Client: My target is a helix-turn-helix DNA binding domain protein from Ronaldovirus. The site lies mostly on its helices, with a few loop residues.

Target sequence: MNIYELENNASAAIGNMDQDSLECVVVSRIWNNAMNVRWLVSKRNNRGGNKPSKYMIREAISVVQEGIRIFKASGEPWNSMLPKEVQDYARACIAEGREELAR

Starting minibinder, 94 residues: MKTLEEREQELEELFEELKAYAESVAEELASQPSVSEREVRVIIALALSKAPERFLRAVMGGEEATPDFLEFVKSEIQQSLSFLERVEEIAEKL

Folding the sequences together gives this model.
């Protein structure tokens, strides 16, 4: 599954949540943090001008991992409410960031 | 046109605003019987996401402080403020 399909699956999973719940707002924040990793990688590779450093990408990855860790540590019901699709997308975003760090 | 120093000062002020607002929202959430202490901690941790603080520290320490980098950090702080606004809207209905 390519990263665009993963992104769409995560978006659909969030759309199935109660849009007026704290859980949905928090999950959406995690999803957005994952997209920021991709934005930073894209900025380094496809645009002229100044480029975000590898340090920024490393920190953006850390933010995504911390958010997921904290969400899962919050206990039930939130522990079980983080959609697999969001986790899969976040993992793919982190992998893309790590490939950029290795270059 | 703003200088780099003026932009950095704006980011520091926005980050202080974010911290103050997060404290206010945390107090409101803590008063809600349907919200656990763990949930409050998750929300505050996500709002104060360590990337803006670390990016700001890197700029102050002499690493890259380009307009694109500063705008990204500003956008992150503004998104965190918006996140807290949405949390507050939901909390008022609990």
């Amino acid at each position: 599954m390519n990263i665009y399909e993963l992104e769409n699956n995560a978006s659909a999973a969030i759309g199935n949540m109660d849009q007026d719940s704290l859980e949905c707002v928090v999950v959406s924040r995690i999803w957005n943090n994952a997209m920021n990793v991709r934005w930073l990688v894209s900025k380094r590779n496809n645009r002229g001008g100044n480029k975000p450093s590898k340090y920024m990408i490393r920190e953006a990855i850390s933010v995504v991992q911390e958010g997921i860790r904290i969400f899962k540590a919050s206990g039930e019901p939130w522990n079980s409410m983080l959609p697999k699709e969001v986790q899969d997308y976040a993992r793919a975003c982190i992998a893309e960031g790590r490939e950029e760090l290795a270059r | 046109m703003k200088t780099l120093e003026e932009r950095e000062q704006e980011l520091e002020e926005l980050f202080e605003e974010l911290k103050a607002y997060a404290e206010s929202v945390a107090e409101e959430l803590a008063s809600q019987p349907s919200v656990s202490e763990r949930e409050v901690r998750v929300i505050i941790a996500l709002a104060l996401s360590k990337a803006p603080e670390r990016f700001l520290r890197a700029v102050m320490g002499g690493e890259e402080a380009t307009p694109d980098f500063l705008e990204f950090v500003k956008s992150e702080i503004q998104q965190s403020l918006s996140f807290l606004e949405r949390v507050e809207e939901i909390a008022e209905k609990l």

How do they fit together?

Consultant: Binder helices 2, 3 and 4 cover hydrophobic target residues such as Leu22, Val25, Val26 and Met56, with salt bridges to the target's Asp20 and Glu59. All structures and outcomes here are computed, not measured, and real binding may differ. Each trial mutates the best binder so far, the parent sequence.

Client: Does phenylalanine in place of Ile90 weaken or strengthen the binder's grip?

Consultant: It weakens the predicted grip. On helix 4, Ile90 rests against the target's Asp20, Ser21, Leu22 and Val25. The ring keeps only Asp20 and Leu22, and binder Arg86 loses its bonds to target Gln19 and Asp20, suggesting a poor fit for extra bulk.

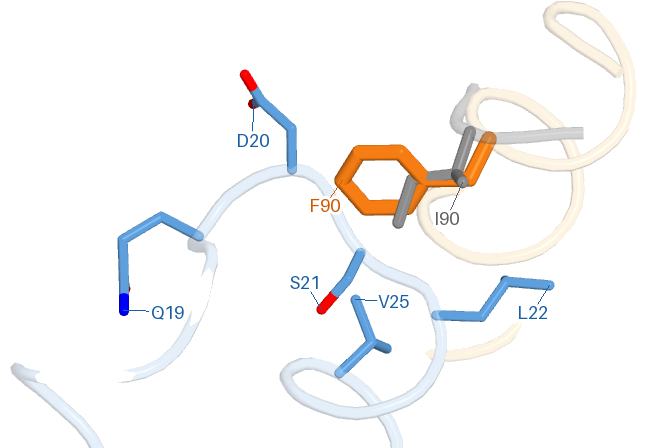
Phenylalanine (orange) in place of Ile90 (gray), with target residues Gln19 to Leu22 and Val25 in blue. Dashes in these pictures mark polar contacts in a single prediction; the text goes by what most predictions agree on, which may be fewer bonds.

Client: How does methionine in place of Ile90 rank against the parent sequence?

Consultant: Below it in predicted binding. Methionine retains target Val25 but misses Ser21, and binder Arg86 loses the same bonds. This spot may prefer a compact, branched side chain.

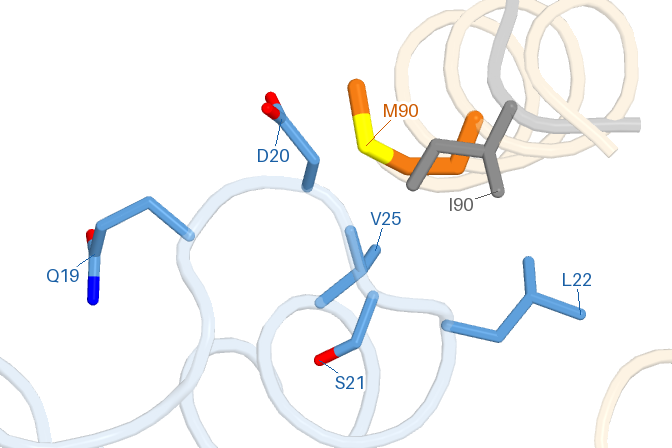
Methionine in place of Ile90, with target Asp20, Ser21, Leu22 and Val25.

Client: Would leucine in place of Phe69 help or hurt the interaction?

Consultant: Neither, really, as modelled. Either side chain reaches target Met56 from helix 4, so that contact seems not to need a ring. The parent sequence stays.

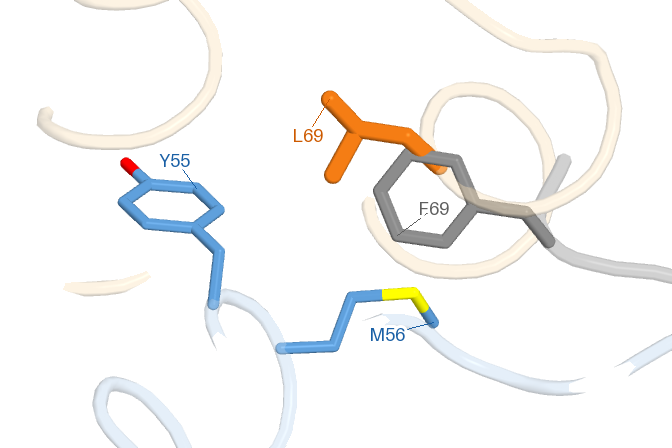
Leucine in place of Phe69, with target Tyr55 and Met56.

Client: Do aspartate in place of Phe83 and tryptophan in place of Val87 favour or disfavour binding?

Consultant: They strongly disfavour predicted binding. On helix 4, Phe83 covers target Val25, Val26 and Arg29. Aspartate forms a salt bridge with Arg29 but gives up Val26, while tryptophan presses on target Leu22 and Val25, which valine only grazes. The binder shifts and sheds contacts elsewhere. Charge beside a hydrophobic patch, added bulk, or both could be responsible.

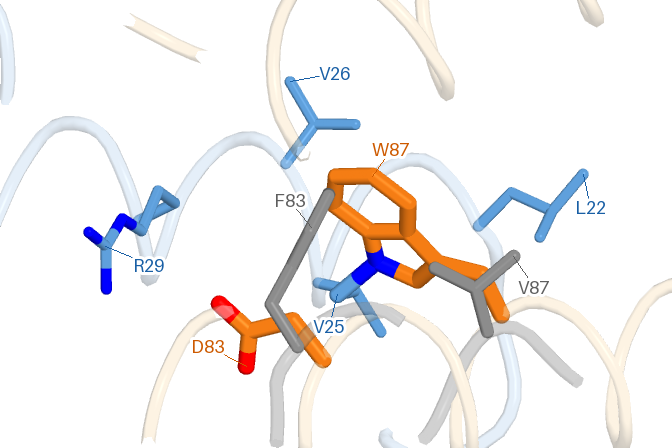
Aspartate in place of Phe83 and tryptophan in place of Val87, with target Leu22, Val25, Val26 and Arg29.

Client: With threonine in place of Arg38 and glutamate in place of Phe69, how does affinity compare?

Consultant: This variant is predicted to outperform the parent sequence, and both mutations carry forward. Position 38, on helix 2, lets go of target Ser74. Glutamate keeps target Met56, adds Pro52, and hydrogen-bonds to Ser53's backbone and side chain, which phenylalanine cannot do. Those bonds plausibly explain the gain, though neither mutation is tested alone.

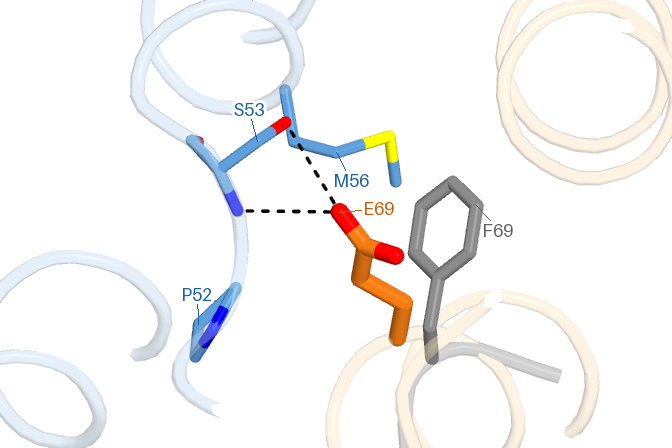
Glutamate in place of Phe69, with target Pro52, Ser53 and Met56.

Client: Do methionine in place of Leu46 and leucine in place of Phe72 weaken or strengthen the grip?

Consultant: They are expected to weaken it. On helix 2, methionine trades leucine's contacts with target Ile70 and Phe71 for Arg29 and Ile30. On helix 4, Leu72 still meets target Asn36, Trp39, Leu40 and Met56, but with a smaller side chain. Either change might loosen the packing.

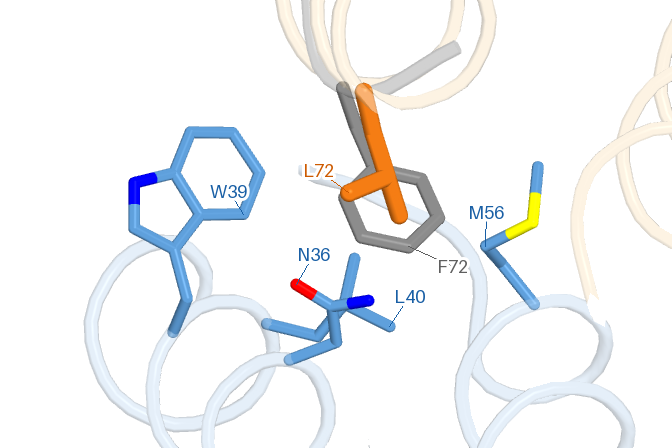
Leucine in place of Phe72, with target Asn36, Trp39, Leu40 and Met56.

Client: Where would you rank histidine in place of Gln79 plus isoleucine in place of Leu94?

Consultant: Below the parent sequence in computed binding. Gln79, on helix 4, hydrogen-bonds to target Asn32, whereas histidine merely brushes Arg29. The binder's terminal residue hardly reaches target Leu22 either way, so the lost bond is the likelier cause.

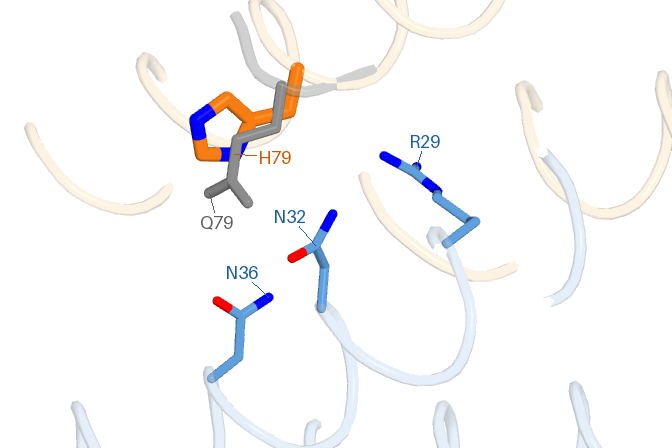
Histidine in place of Gln79, with target Arg29, Asn32 and Asn36.

Client: Would glutamine in place of Ser80 and tyrosine in place of Arg86 help or hurt?

Consultant: They hurt badly in the prediction. Position 80 loses its hydrogen bond to target Arg29. Tyrosine stays against target Val25 but lacks arginine's salt bridge to Asp20 and hydrogen bond to the Gln19 backbone. Helix 4 thus loses polar anchors at both positions, and their shares of the cost cannot be separated.

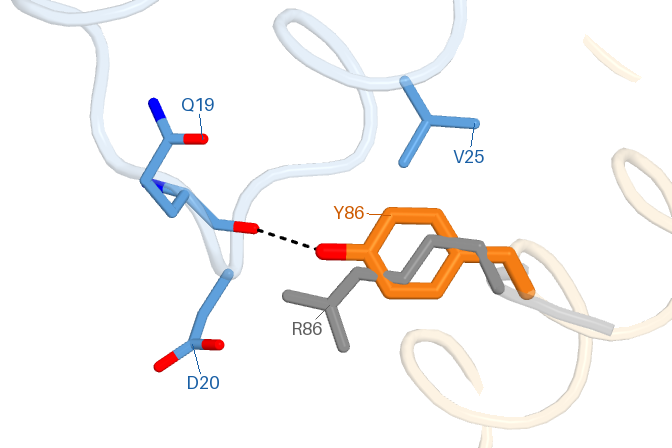
Tyrosine in place of Arg86, with target Gln19, Asp20 and Val25.

Client: Does lysine in place of Ala58 favour or disfavour binding?

Consultant: It favours modelled binding and joins the parent sequence. Alanine on helix 3 sits against target Tyr55, which lysine only skims. The binder shifts: its Ala45 meets target Ile70, and the backbones of its Leu46 and Lys50 hydrogen-bond to target Arg29 and Glu66, respectively, while some helix 3 contacts disappear. The benefit probably comes from this repositioning.

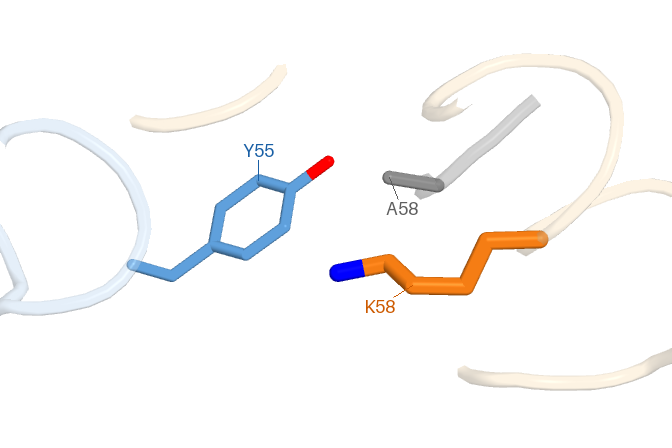
Lysine in place of Ala58 near target Tyr55, with the old binder overlaid on the new pose.

Client: How does affinity compare with glutamine in place of Leu46 and valine in place of Glu76?

Consultant: It is predicted to fall short of the parent sequence. Glutamine gains a hydrogen bond to the backbone of target Gly67 but loses Ile70. Valine, on helix 4, drops glutamate's faint contacts with target Asn36 and Val63. The new bond may not repay the cost of placing a polar group among hydrophobic ones.

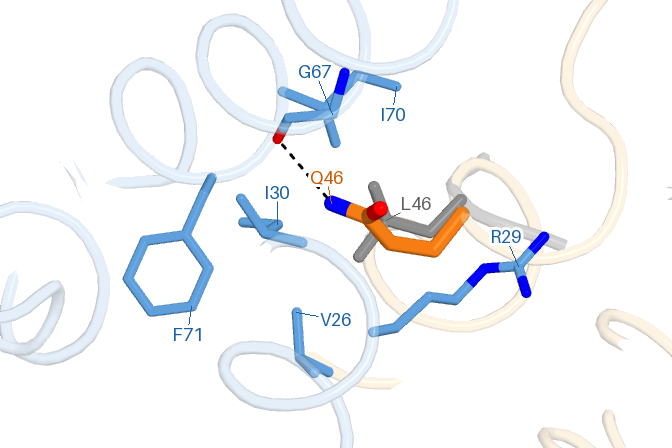
Glutamine in place of Leu46, with target Val26, Arg29, Gly67 and Ile70.

Client: Do aspartate in place of Ser36 and glycine in place of Glu39 loosen or tighten the grip?

Consultant: They tighten the predicted grip, and both are kept. Loop position 36 goes from no lasting contact to grazing target Trp78, while position 39, on helix 2, largely withdraws from that ring. Binder Leu46 gains target Phe71, and binder Ser49 gains target Val63. Helix 2 may settle better, but the mutated residues' own contacts do not explain the gain.

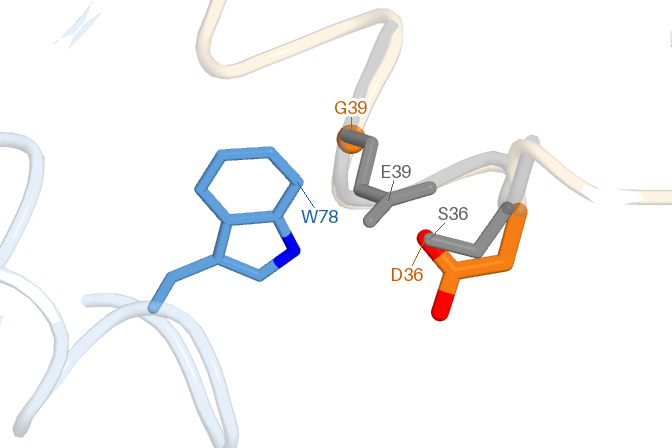
Glycine in place of Glu39 and aspartate in place of Ser36, with target Trp78.

Client: How do proline in place of Glu63 and glutamine in place of Glu76 rank?

Consultant: Far below the parent sequence in predicted binding. Glu76 now hydrogen-bonds to target Asn36, and glutamine loses that bond. Loop position 63 has no stable target contact either way, though proline could strain the backbone. Contacts alone do not account for so large a drop.

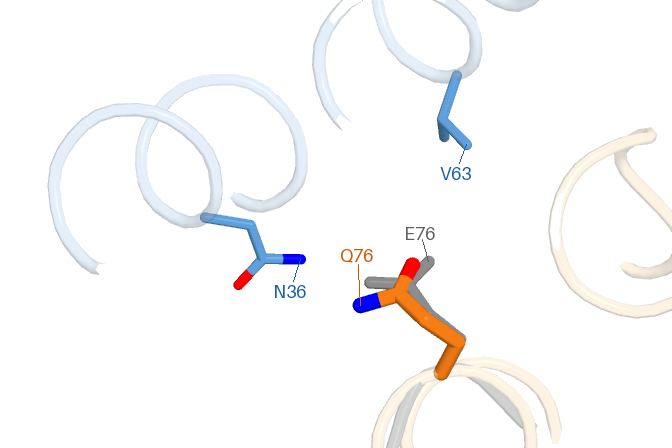
Glutamine in place of Glu76, with target Asn36 and Val63.

Client: Would glutamine in place of Asp68 and valine in place of Ile90 help or hurt?

Consultant: Neither, by prediction, so they are not kept. On helix 4, glutamine retains target Asn50 but loses Met56. Valine preserves all of isoleucine's partners, consistent with a preference for compact branching, and binder Lys93 gains a salt bridge to target Asp20.

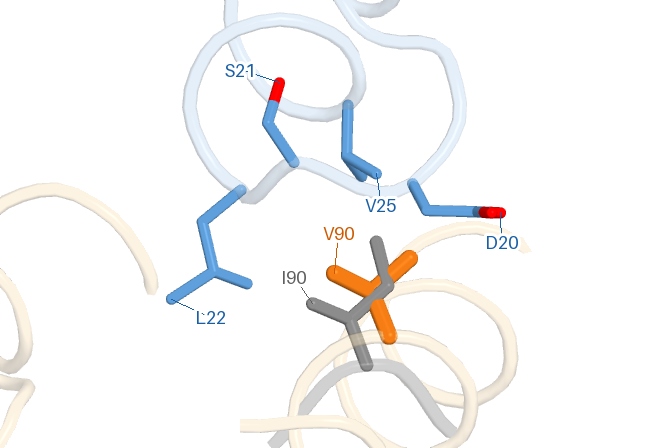
Valine in place of Ile90, with target Asp20, Ser21, Leu22 and Val25.

Client: Do arginine in place of Glu12 and glutamine in place of Asp68 favour or disfavour binding?

Consultant: They are predicted to do neither, and the parent sequence stands. Position 12, on helix 1, has no lasting target contact with either charge. Glutamine eases away from target Asn50 and Met56, perhaps offset by binder Lys93 again pairing with target Asp20.

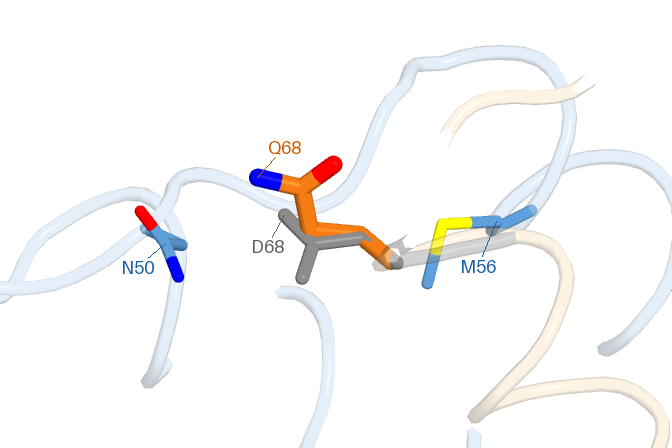
Glutamine in place of Asp68, with target Asn50 and Met56.

Client: How does valine in place of Ile43 compare in affinity?

Consultant: It closely matches the parent sequence in computed affinity and is not adopted. Both residues reach target Leu22 from helix 2, so isoleucine's extra carbon appears dispensable.

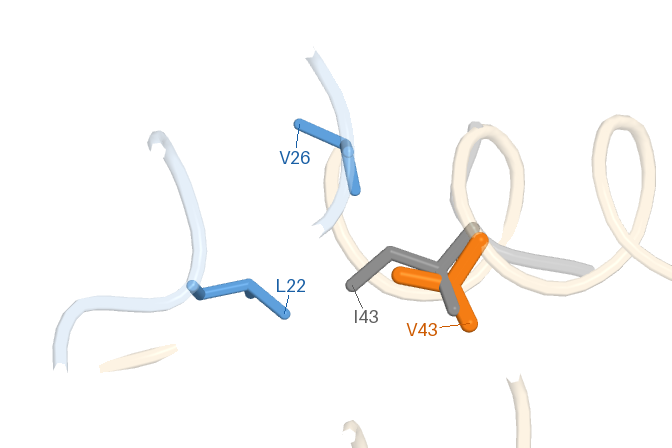
Valine in place of Ile43, with target Leu22 and Val26.

Client: Does methionine in place of Phe55 weaken or strengthen the grip?

Consultant: It weakens the modelled grip. On helix 3, methionine keeps phenylalanine's contact with target Tyr55 and even adds Glu59. No lost contact explains this, though an aromatic ring may suit Tyr55 better than a flexible chain.

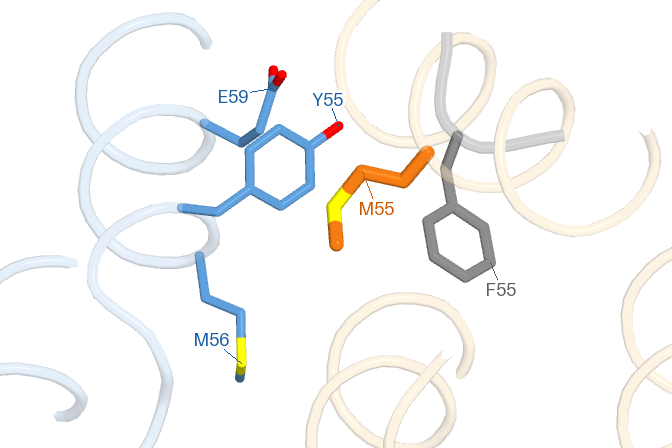
Methionine in place of Phe55, with target Tyr55, Met56 and Glu59.

Client: Where do glutamine in place of Asp68 and alanine in place of Ser80 rank?

Consultant: Level with the parent sequence in predicted binding, so it stays. Glutamine again loosens contact with target Asn50 and Met56. Alanine loses serine's hydrogen bond to target Arg29, but the backbone of binder Ala47 picks up that arginine, possibly compensating.

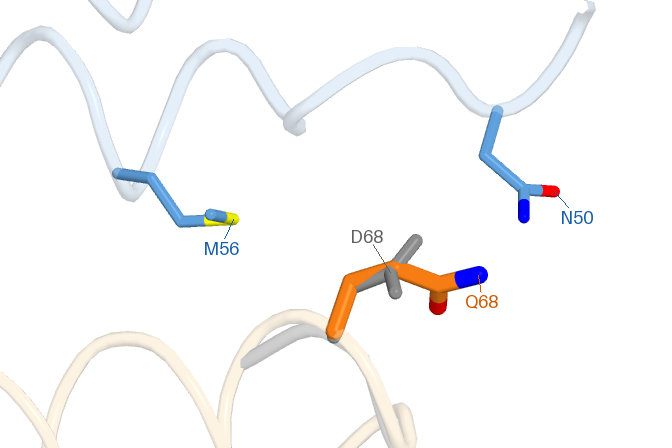
Glutamine in place of Asp68, beside target Asn50 and Met56.

Client: Which design is best overall?

Consultant: The one with aspartate in place of Ser36, threonine in place of Arg38, glycine in place of Glu39, lysine in place of Ala58 and glutamate in place of Phe69. Its predicted binding is far better than the starting design's, and its interface is modelled with confidence.

Final sequence: MKTLEEREQELEELFEELKAYAESVAEELASQPSVDETGVRVIIALALSKAPERFLRKVMGGEEATPDELEFVKSEIQQSLSFLERVEEIAEKL

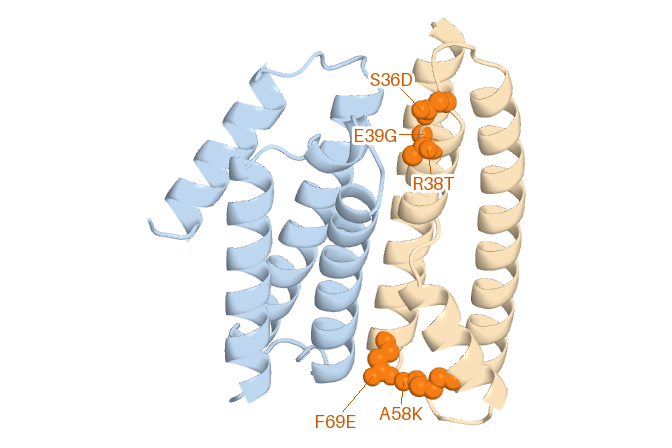
The final complex, with the target pale blue, the binder pale orange and side chains that differ from the start as orange spheres.

Client: What does this target want from a binder?

Consultant: The predictions favour hydrophobic packing held by polar anchors. Binder Leu46 covers target Val26, Ile70 and Phe71. Phenylalanines at binder positions 55, 72 and 83 meet target Tyr55, Met56 and Val25, respectively, and compact, branched residues at 43 and 90 suit target Leu22.

For anchors, they favour binder Arg86 against target Gln19 and Asp20, binder Glu69 against target Ser53, and binder Glu76 and Gln79 against target Asn36, although that evidence comes from paired mutations. Binder Lys58 and the Asp36 and Gly39 pair appear to help indirectly, while position 68 tolerates glutamine.

They argue against long or bulky residues at binder position 90, methionine at 55, and combinations that strip the anchors or put polar groups at 46 or 83, even when those groups gain a hydrogen bond or salt bridge.